Mutating a nanobody against a RelE/ParE family toxin

The target is a type II toxin-antitoxin system RelE/ParE family toxin from Actinomycetes.

Target sequence: MRDYQTVLTAAALRSLRSVPPRVAEPLVAFIFGSLADAPRRRGKPLQRELEGRWSARRGDYRIVYRLDEDTKTMCLLKIDHRADMYRPR

Starting nanobody, numbered sequentially along the chain: EVQLLESGGGLVQPGGSLRLSCAASGRTSSITQMAWFRQAPGKERELVSEITLFDVTQYADSVKGRFTISRDNSKNTLYLQMNSLKPEDTAVYYCNAVALINDDTYLYWGQGTLVTVSS

Co-folded model of the target and the binder:
């Protein structure tokens, strides 16, 4: 079953609120559903300066998150549109 | 900053129904999602259902088709309609809310309401 409760940062919430509802709703369904059900299987661990963080894709968006095993939470750190070439920390 | 108060628990026979309520007060405009969790004796707390941004809902596989989460934003109240109850649904049910206050994320929990499914 689902192991992690998904929580948002302010940055992730702003990203979700900046897109039209038709784009945001399927993204939220993926994040809180399929991704939360298997965040290690559906995402990839990031390397080097971003070690400890994870990344998953849904459509034109990349979701960056971390997993906290002590609290069993998946914390969404940011959501980027794929057209952004830069990946800040 | 957010207070949650559950009600509606009780004793019910297998196959019966209950409706749980969770009244939210305080900084309710800061809430980004609400959920029901449950904890049976000797077991870890588990997510039962949640309602998120844009009213997107999720359910644990064990309750799909039997439980329905909903909310009334005018009353700041979360509901869980529980139908076709089974003895394995016996647990303390907790209301949970996640809020963003001053750019920080906070989790709030109610006190719990006991549901017992037994003959």
């Amino acid at each position: 079953m689902r192991d992690y409760q998904t929580v948002l940062t302010a940055a992730a919430l702003r990203s979700l609120r900046s897109v039209p509802p038709r784009v945001a709703e399927p993204l939220v369904a993926f994040i809180f559903g399929s991704l939360a059900d298997a965040p290690r299987r559906r995402g990839k661990p990031l390397q080097r300066e971003l070690e400890g963080r994870w990344s998953a894709r849904r459509g034109d968006y990349r979701i960056v998150y971390r997993l906290d095993e002590d609290t069993k939470t998946m914390c969404l750190l940011k959501i980027d549109h794929r057209a952004d070439m830069y990946r800040p920390r | 900053e957010v207070q949650l108060l559950e009600s509606g628990g009780g004793l019910v026979q297998p196959g019966g129904s209950l409706r749980l309520s969770c009244a939210a007060s305080g900084r309710t405009s800061s809430i980004t999602q609400m959920a029901w969790f449950r904890q049976a004796p000797g077991k870890e707390r588990e997510l039962v259902s949640e309602i998120t941004l844009f009213d997107v809902t999720q359910y644990a596989d064990s309750v799909k088709g039997r439980f329905t989460i909903s909310r009334d934003n005018s009353k700041n109240t979360l509901y869980l309609q529980m139908n076709s109850l089974k003895p394995e649904d016996t647990a303390v049910y907790y209301c949970n809310a996640v809020a963003l206050i001053n750019d920080d994320t906070y989790l709030y929990w109610g006190q719990g309401t006991l549901v017992t499914v037994s003959s």

All structures here are computed, so every effect on binding is a prediction rather than a measurement.

What do the binder mutations E50G, L53F and V56S do? In CDR2, Glu50 forms a salt bridge with target Arg2, Leu53 touches target Leu8, Leu13 and Leu16, and Val56 meets target Val28 and Ala29. Prediction: The set is very damaging, and no reliable pose emerges. Giving up both a charge pair and a nonpolar side chain may contribute.

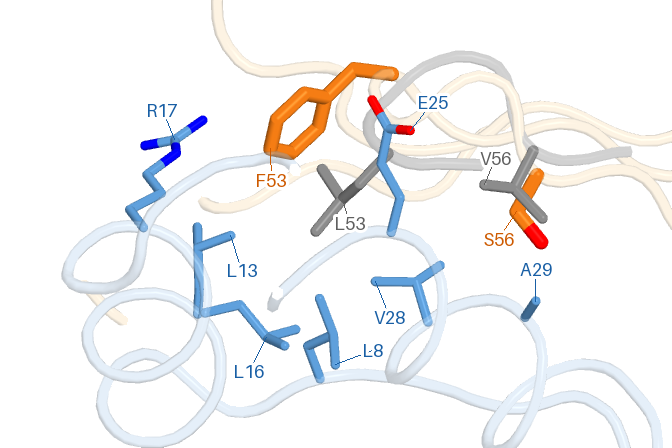
L53F and V56S overlaid on the parent pose near target Leu13, Leu16 and Val28, with old side chains gray, new ones orange and target residues blue. The close-ups each come from a single predicted structure, whose polar contacts are dashed; only those that persist from model to model count as bonds in the text.

How do Q58M and L100K fare? Gln58 in CDR2 lies against target Phe32, and Leu100 in CDR3 against target Thr9 and Leu13. Prediction: Together they are very harmful. The pose is uncertain, though a charged lysine plausibly suits Leu13 poorly.

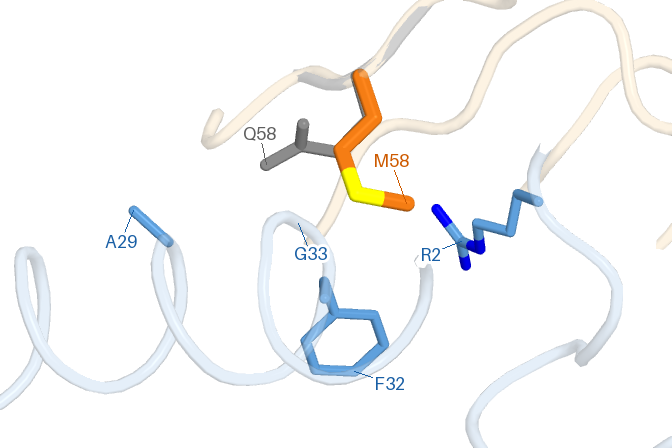
Q58M overlaid on the parent pose near target Ala29 and Phe32.

What about T52H with V56Y? Thr52 touches target Phe32, and Val56 touches target Val28 and Ala29. Prediction: This candidate is damaging. Both rings contact Phe32, but binder Gln33 loses it, and binder Leu53 leaves target Leu16. The added bulk may displace neighbors.

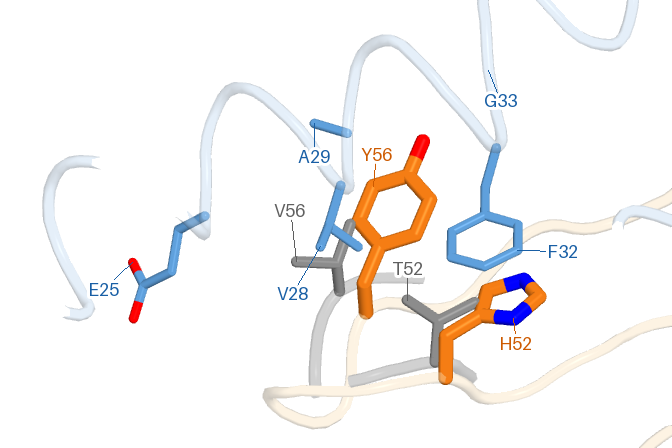
V56Y and T52H beside target Val28, Ala29 and Phe32.

What follows from Q58Y, N96S and L100V? Gln58 meets target Phe32, Asn96 in CDR3 hydrogen-bonds to target Gln5, and Leu100 covers target Thr9 and Leu13. Prediction: The trio is harmful. Without a dependable pose, the cause stays open.

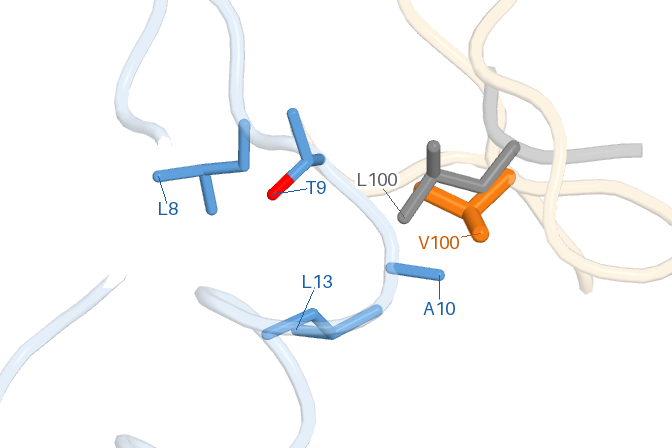
L100V near target Thr9 and Leu13.

What does T52V do alone? Thr52 rests on target Phe32. Prediction: It is highly advantageous, and this candidate becomes the parent sequence. Val52 keeps the contact, while binder Gln33 replaces binder Thr105 in bonding to the target's Leu8 backbone. Exchanging a hydroxyl for a methyl probably suits the aromatic ring without adding bulk.

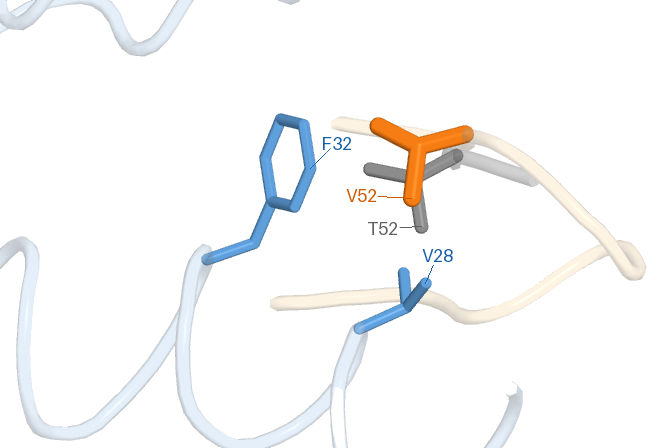
T52V beside target Val28 and Phe32.

How do Q33W and T105I compare with this parent sequence? Gln33 in CDR1 bonds to the target backbone at Thr6 and Leu8 and touches Phe32; Thr105 in CDR3 touches target Val7. Prediction: The pair is severely damaging. Both new side chains lie against Val7 and Leu8, but the backbone bonds disappear. Nonpolar contact seems a poor substitute along this target strand.

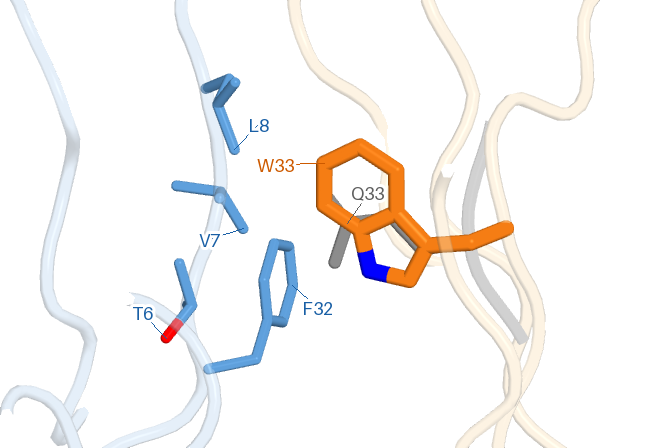
Q33W beside target Thr6, Val7, Leu8 and Phe32.

And Q33K with L100V? Gln33 makes those same two backbone bonds, while Leu100 touches target Thr9, Ala10 and Leu13. Prediction: This is very harmful. Lys33 keeps only the Thr6 bond, and Val100 reaches only Ala10. Lysine lacks glutamine's ability to both donate and accept hydrogen bonds, and valine may be too short.

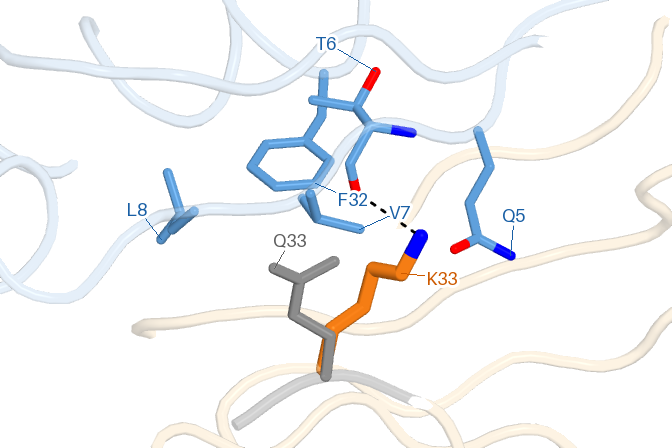
Q33K beside target Thr6, Leu8 and Phe32.

What happens with E50I, F54Y and D103T? Here Glu50 touches target Phe32, Phe54 in CDR2 lies on target Ala24, Glu25 and Val28, and Asp103 in CDR3 touches target Ala10 and pairs with Arg14. Prediction: The combination is damaging. Ile50 retains Phe32, Tyr54 trades Val28 for Pro21, and Thr103 only grazes Ala10. The lost salt bridge or the shifted ring could contribute.

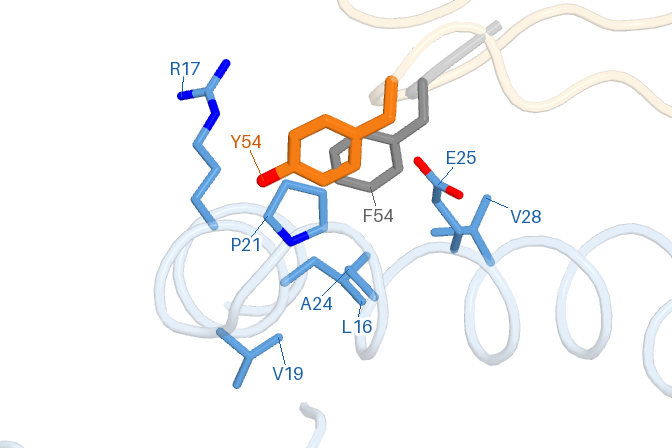
F54Y near target Pro21, Ala24, Glu25 and Val28.

What do Q58N and L100I bring? Gln58 bonds to the target's Ala29 backbone and touches Phe32; Leu100 meets target Thr9, Ala10 and Leu13. Prediction: They are helpful, and both enter the parent sequence. Asn58 bonds to the Phe32 backbone, Ile100 adds target Leu8, and binder Thr105 regains its Leu8 bond. Either mutation may improve the fit.

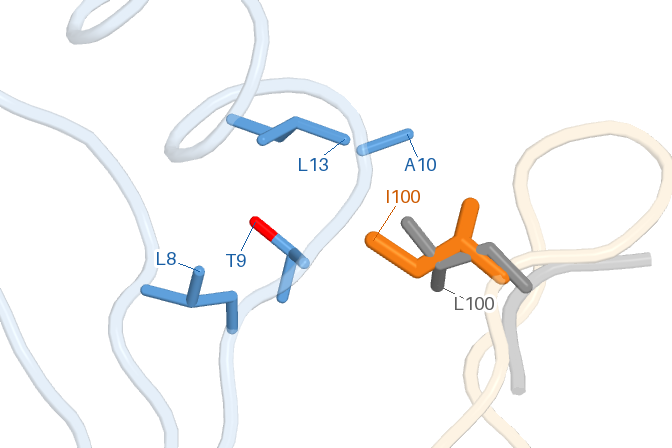
L100I among target Leu8, Thr9, Ala10 and Leu13.

How do E50W, V98I and T105K fare? Glu50 pairs with target Arg2. In CDR3, Val98 and Thr105 touch target Val7, and Thr105 also bonds to the Leu8 backbone. Prediction: The result is very damaging, with no trustworthy pose. All three side chains grow, so crowding is possible.

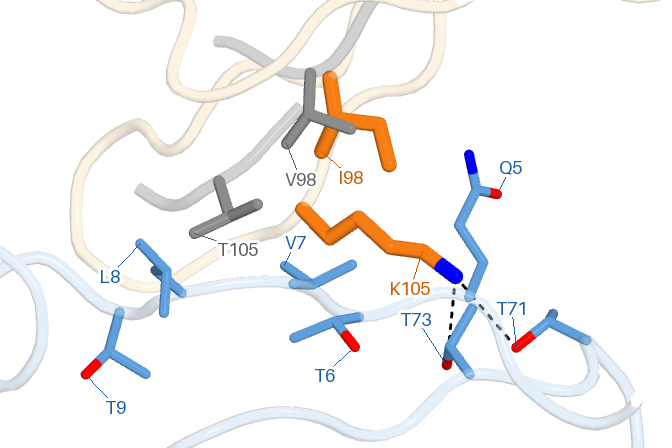
T105K and V98I near target Val7 and Leu8.

What about V56I, N102D and L107I? Val56 touches target Val28 and Ala29. In CDR3, Asn102 has no lasting contact, and Leu107 only brushes target Gln5 and Val7. Prediction: This candidate is advantageous and becomes the parent sequence. Ile56 keeps both partners, Asp102 stays free of the target, and Ile107 settles against Val7. Closer nonpolar packing may explain the gain, though no mutation is isolated.

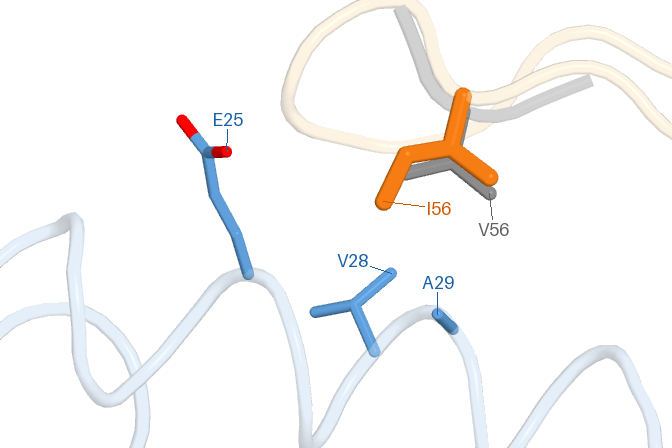
V56I beside target Val28 and Ala29.

What comes of L53F, I100V and D103Y? Leu53 touches target Leu8, Leu13 and Val28, Ile100 touches target Ala10 and Leu13, and Asp103 pairs with target Arg14. Prediction: The set is harmful. Phe53 leaves Leu8 and reaches Leu16 and Arg17, Val100 loses Leu13, and Tyr103 forms no salt bridge. The new contacts apparently fail to repay the losses.

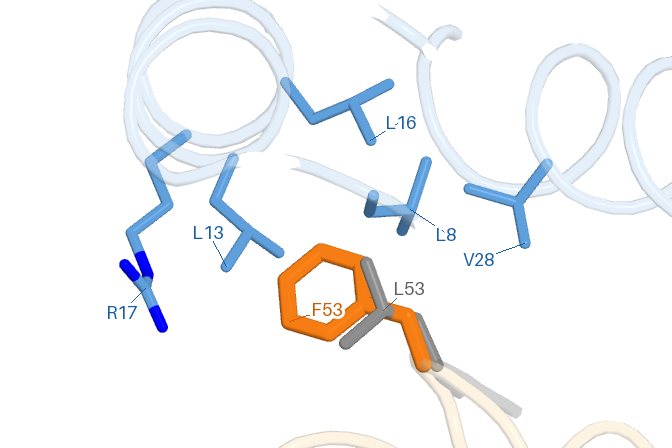
L53F among target Leu8, Leu13, Leu16, Arg17 and Val28.

What is the effect of F54K and D103Q? Phe54 covers target Pro21, Ala24, Glu25 and Val28, and Asp103 pairs with target Arg14. Prediction: Heavy damage follows. Gln103 still hydrogen-bonds to Arg14, but Lys54 finds no stable partner, and binder Leu53 loses target Leu13 and Val28. The ring probably anchors this loop on the helix.

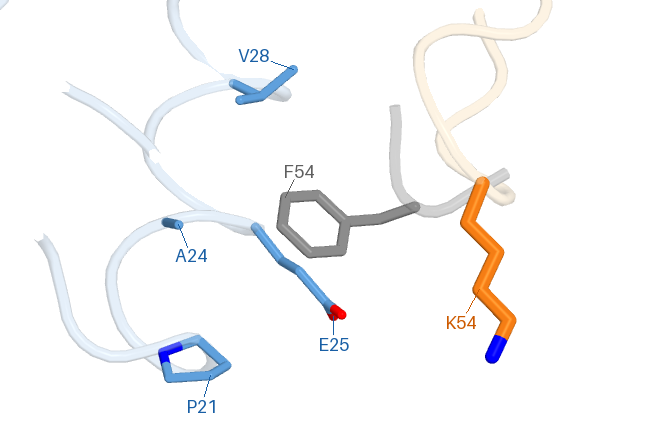
F54K near target Pro21, Ala24, Glu25 and Val28.

How about V52I, F54L and I100T? Val52 touches target Phe32, Phe54 spans the target helix from Pro21 to Val28, and Ile100 meets target Ala10 and Leu13. Prediction: These are very harmful together. Ile52 holds Phe32, but Leu54 loses steady contact and Thr100 misses Leu13. Being nonpolar may not be enough at position 54.

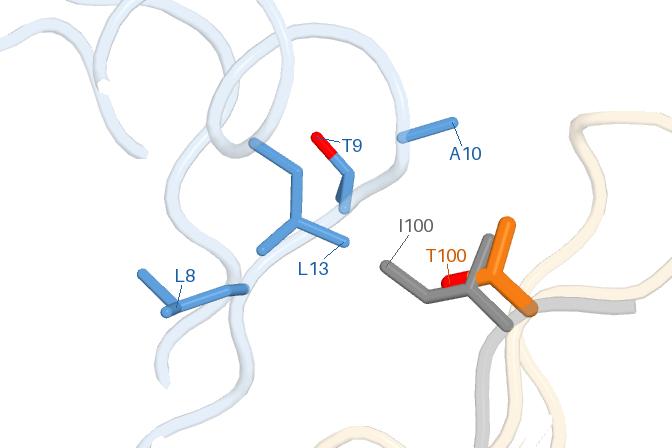
I100T near target Ala10 and Leu13.

What do E50L, V52L and V98T do? Glu50 pairs with target Arg2, Val52 touches target Phe32, and Val98 touches target Val7. Prediction: The candidate is severely damaging. Thr98 keeps Val7, but Leu50 takes up Phe32, Leu52 moves to target Val28, and binder Leu53 loses target Leu8 and Leu13. The interface appears to slide out of register.

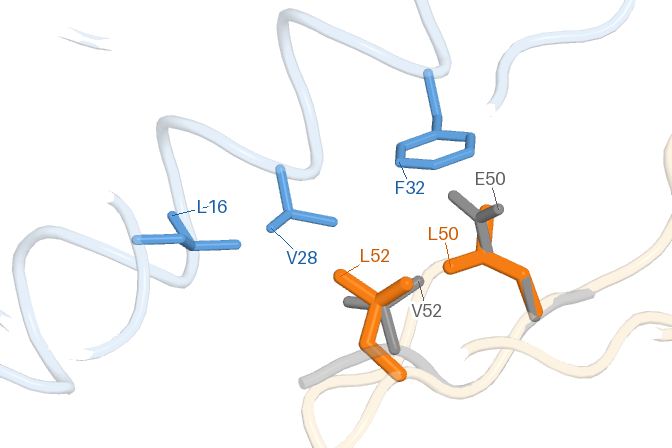
V52L and E50L near target Val28 and Phe32, with the parent binder overlaid on the new pose.

What happens with N58Q and D103S? Asn58 bonds to the target's Phe32 backbone, and Asp103 touches target Ala10 and pairs with Arg14. Prediction: The pair is tolerated, with no clear change, so the parent sequence stays. Gln58 rests against Phe32, and Ser103 hardly reaches Ala10. Both polar links seem dispensable, unless the mutations offset each other.

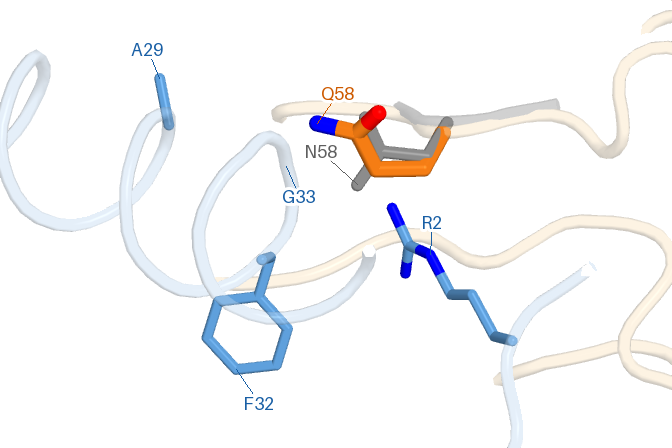
N58Q near target Ala29 and Phe32.

And N58R, V98T and D103S? Asn58 bonds to the target's Phe32 backbone, Val98 touches target Val7, and Asp103 pairs with target Arg14. Prediction: This version is harmful. Arg58 keeps the bond and adds a salt bridge to target Asp37, while Thr98 stays on Val7. Since D103S was harmless alongside N58Q, suspicion falls on the arginine or on a hydroxyl beside nonpolar Val7.

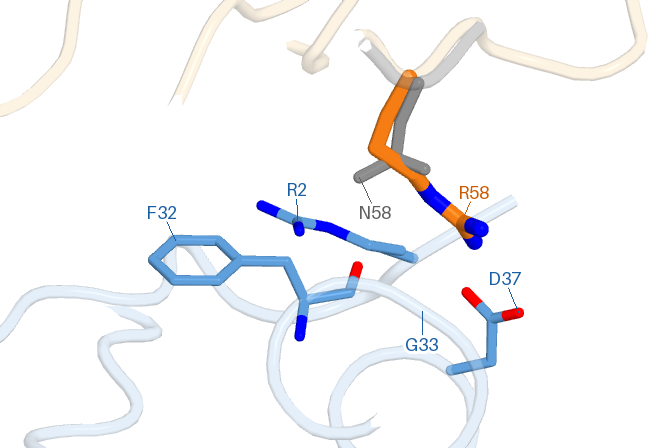
N58R near target Phe32, Gly33 and Asp37.

How do Q33K, F54Y and D55G fare? Gln33 bonds to the target's Thr6 backbone and touches Phe32, Phe54 covers the target helix around Ala24, and neighboring Asp55 has no persistent contact. Prediction: They are damaging. Tyr54 keeps the ring's contacts and Gly55 makes none, but Lys33 loses Phe32. That loss or a more flexible loop may be responsible.

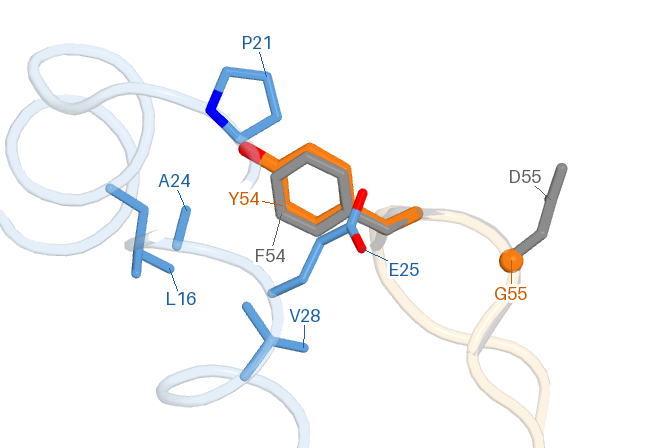
F54Y and D55G near target Pro21, Ala24, Glu25 and Val28.

What does I100W do alone? Ile100 touches target Ala10 and Leu13. Prediction: It is very harmful. Trp100 keeps both and reaches target Arg14 and Arg17, while binder Asp103 loses Ala10. The large ring probably crowds the site despite touching more of it.

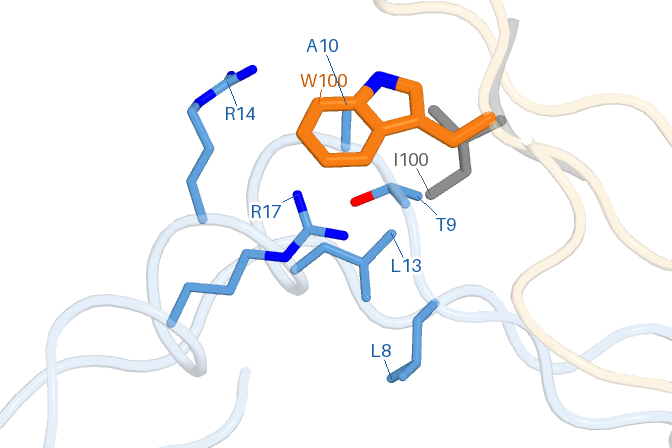
I100W among target Ala10, Leu13, Arg14 and Arg17.

The best design carries T52V, V56I, Q58N, L100I, N102D and L107I. It is predicted to be a large improvement on the start, with a confidently modeled interface.

Final sequence: EVQLLESGGGLVQPGGSLRLSCAASGRTSSITQMAWFRQAPGKERELVSEIVLFDITNYADSVKGRFTISRDNSKNTLYLQMNSLKPEDTAVYYCNAVAIIDDDTYIYWGQGTLVTVSS

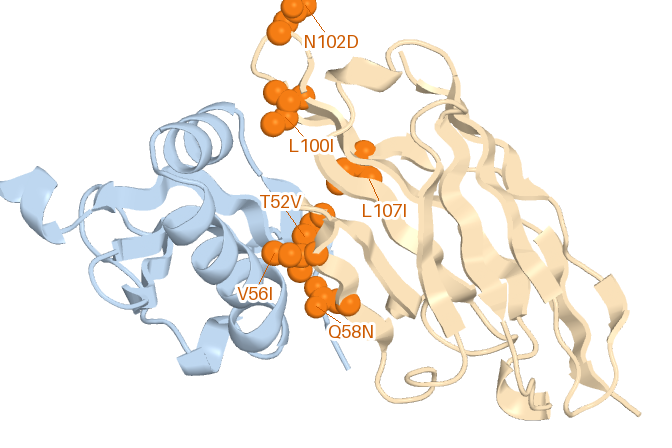
The final complex, with the target pale blue, the binder pale orange and side chains that differ from the start as orange spheres.

The predictions favor moderately sized nonpolar side chains against this target's helices: binder Val52 on Phe32, Leu53 on Leu13 and Val28, Ile56 on Val28 and Ala29, and Ile100 on Ala10 and Leu13. Binder Phe54 supplies a ring for the patch from Pro21 to Val28. Only the gain from Val52 is shown in isolation.

Along the target's strand, they favor binder Gln33 and Thr105 for backbone hydrogen bonds, Asn96 facing Gln5, and Val98 and Ile107 against Val7. Binder Glu50, paired with target Arg2, seems worth keeping, while positions 58 and 103 allow some polar alternatives.

The predictions argue against tryptophan at binder position 100. From candidates with several mutations, they more tentatively discourage shortening that side chain, enlarging Val52, replacing Gln33 or removing the ring at position 54.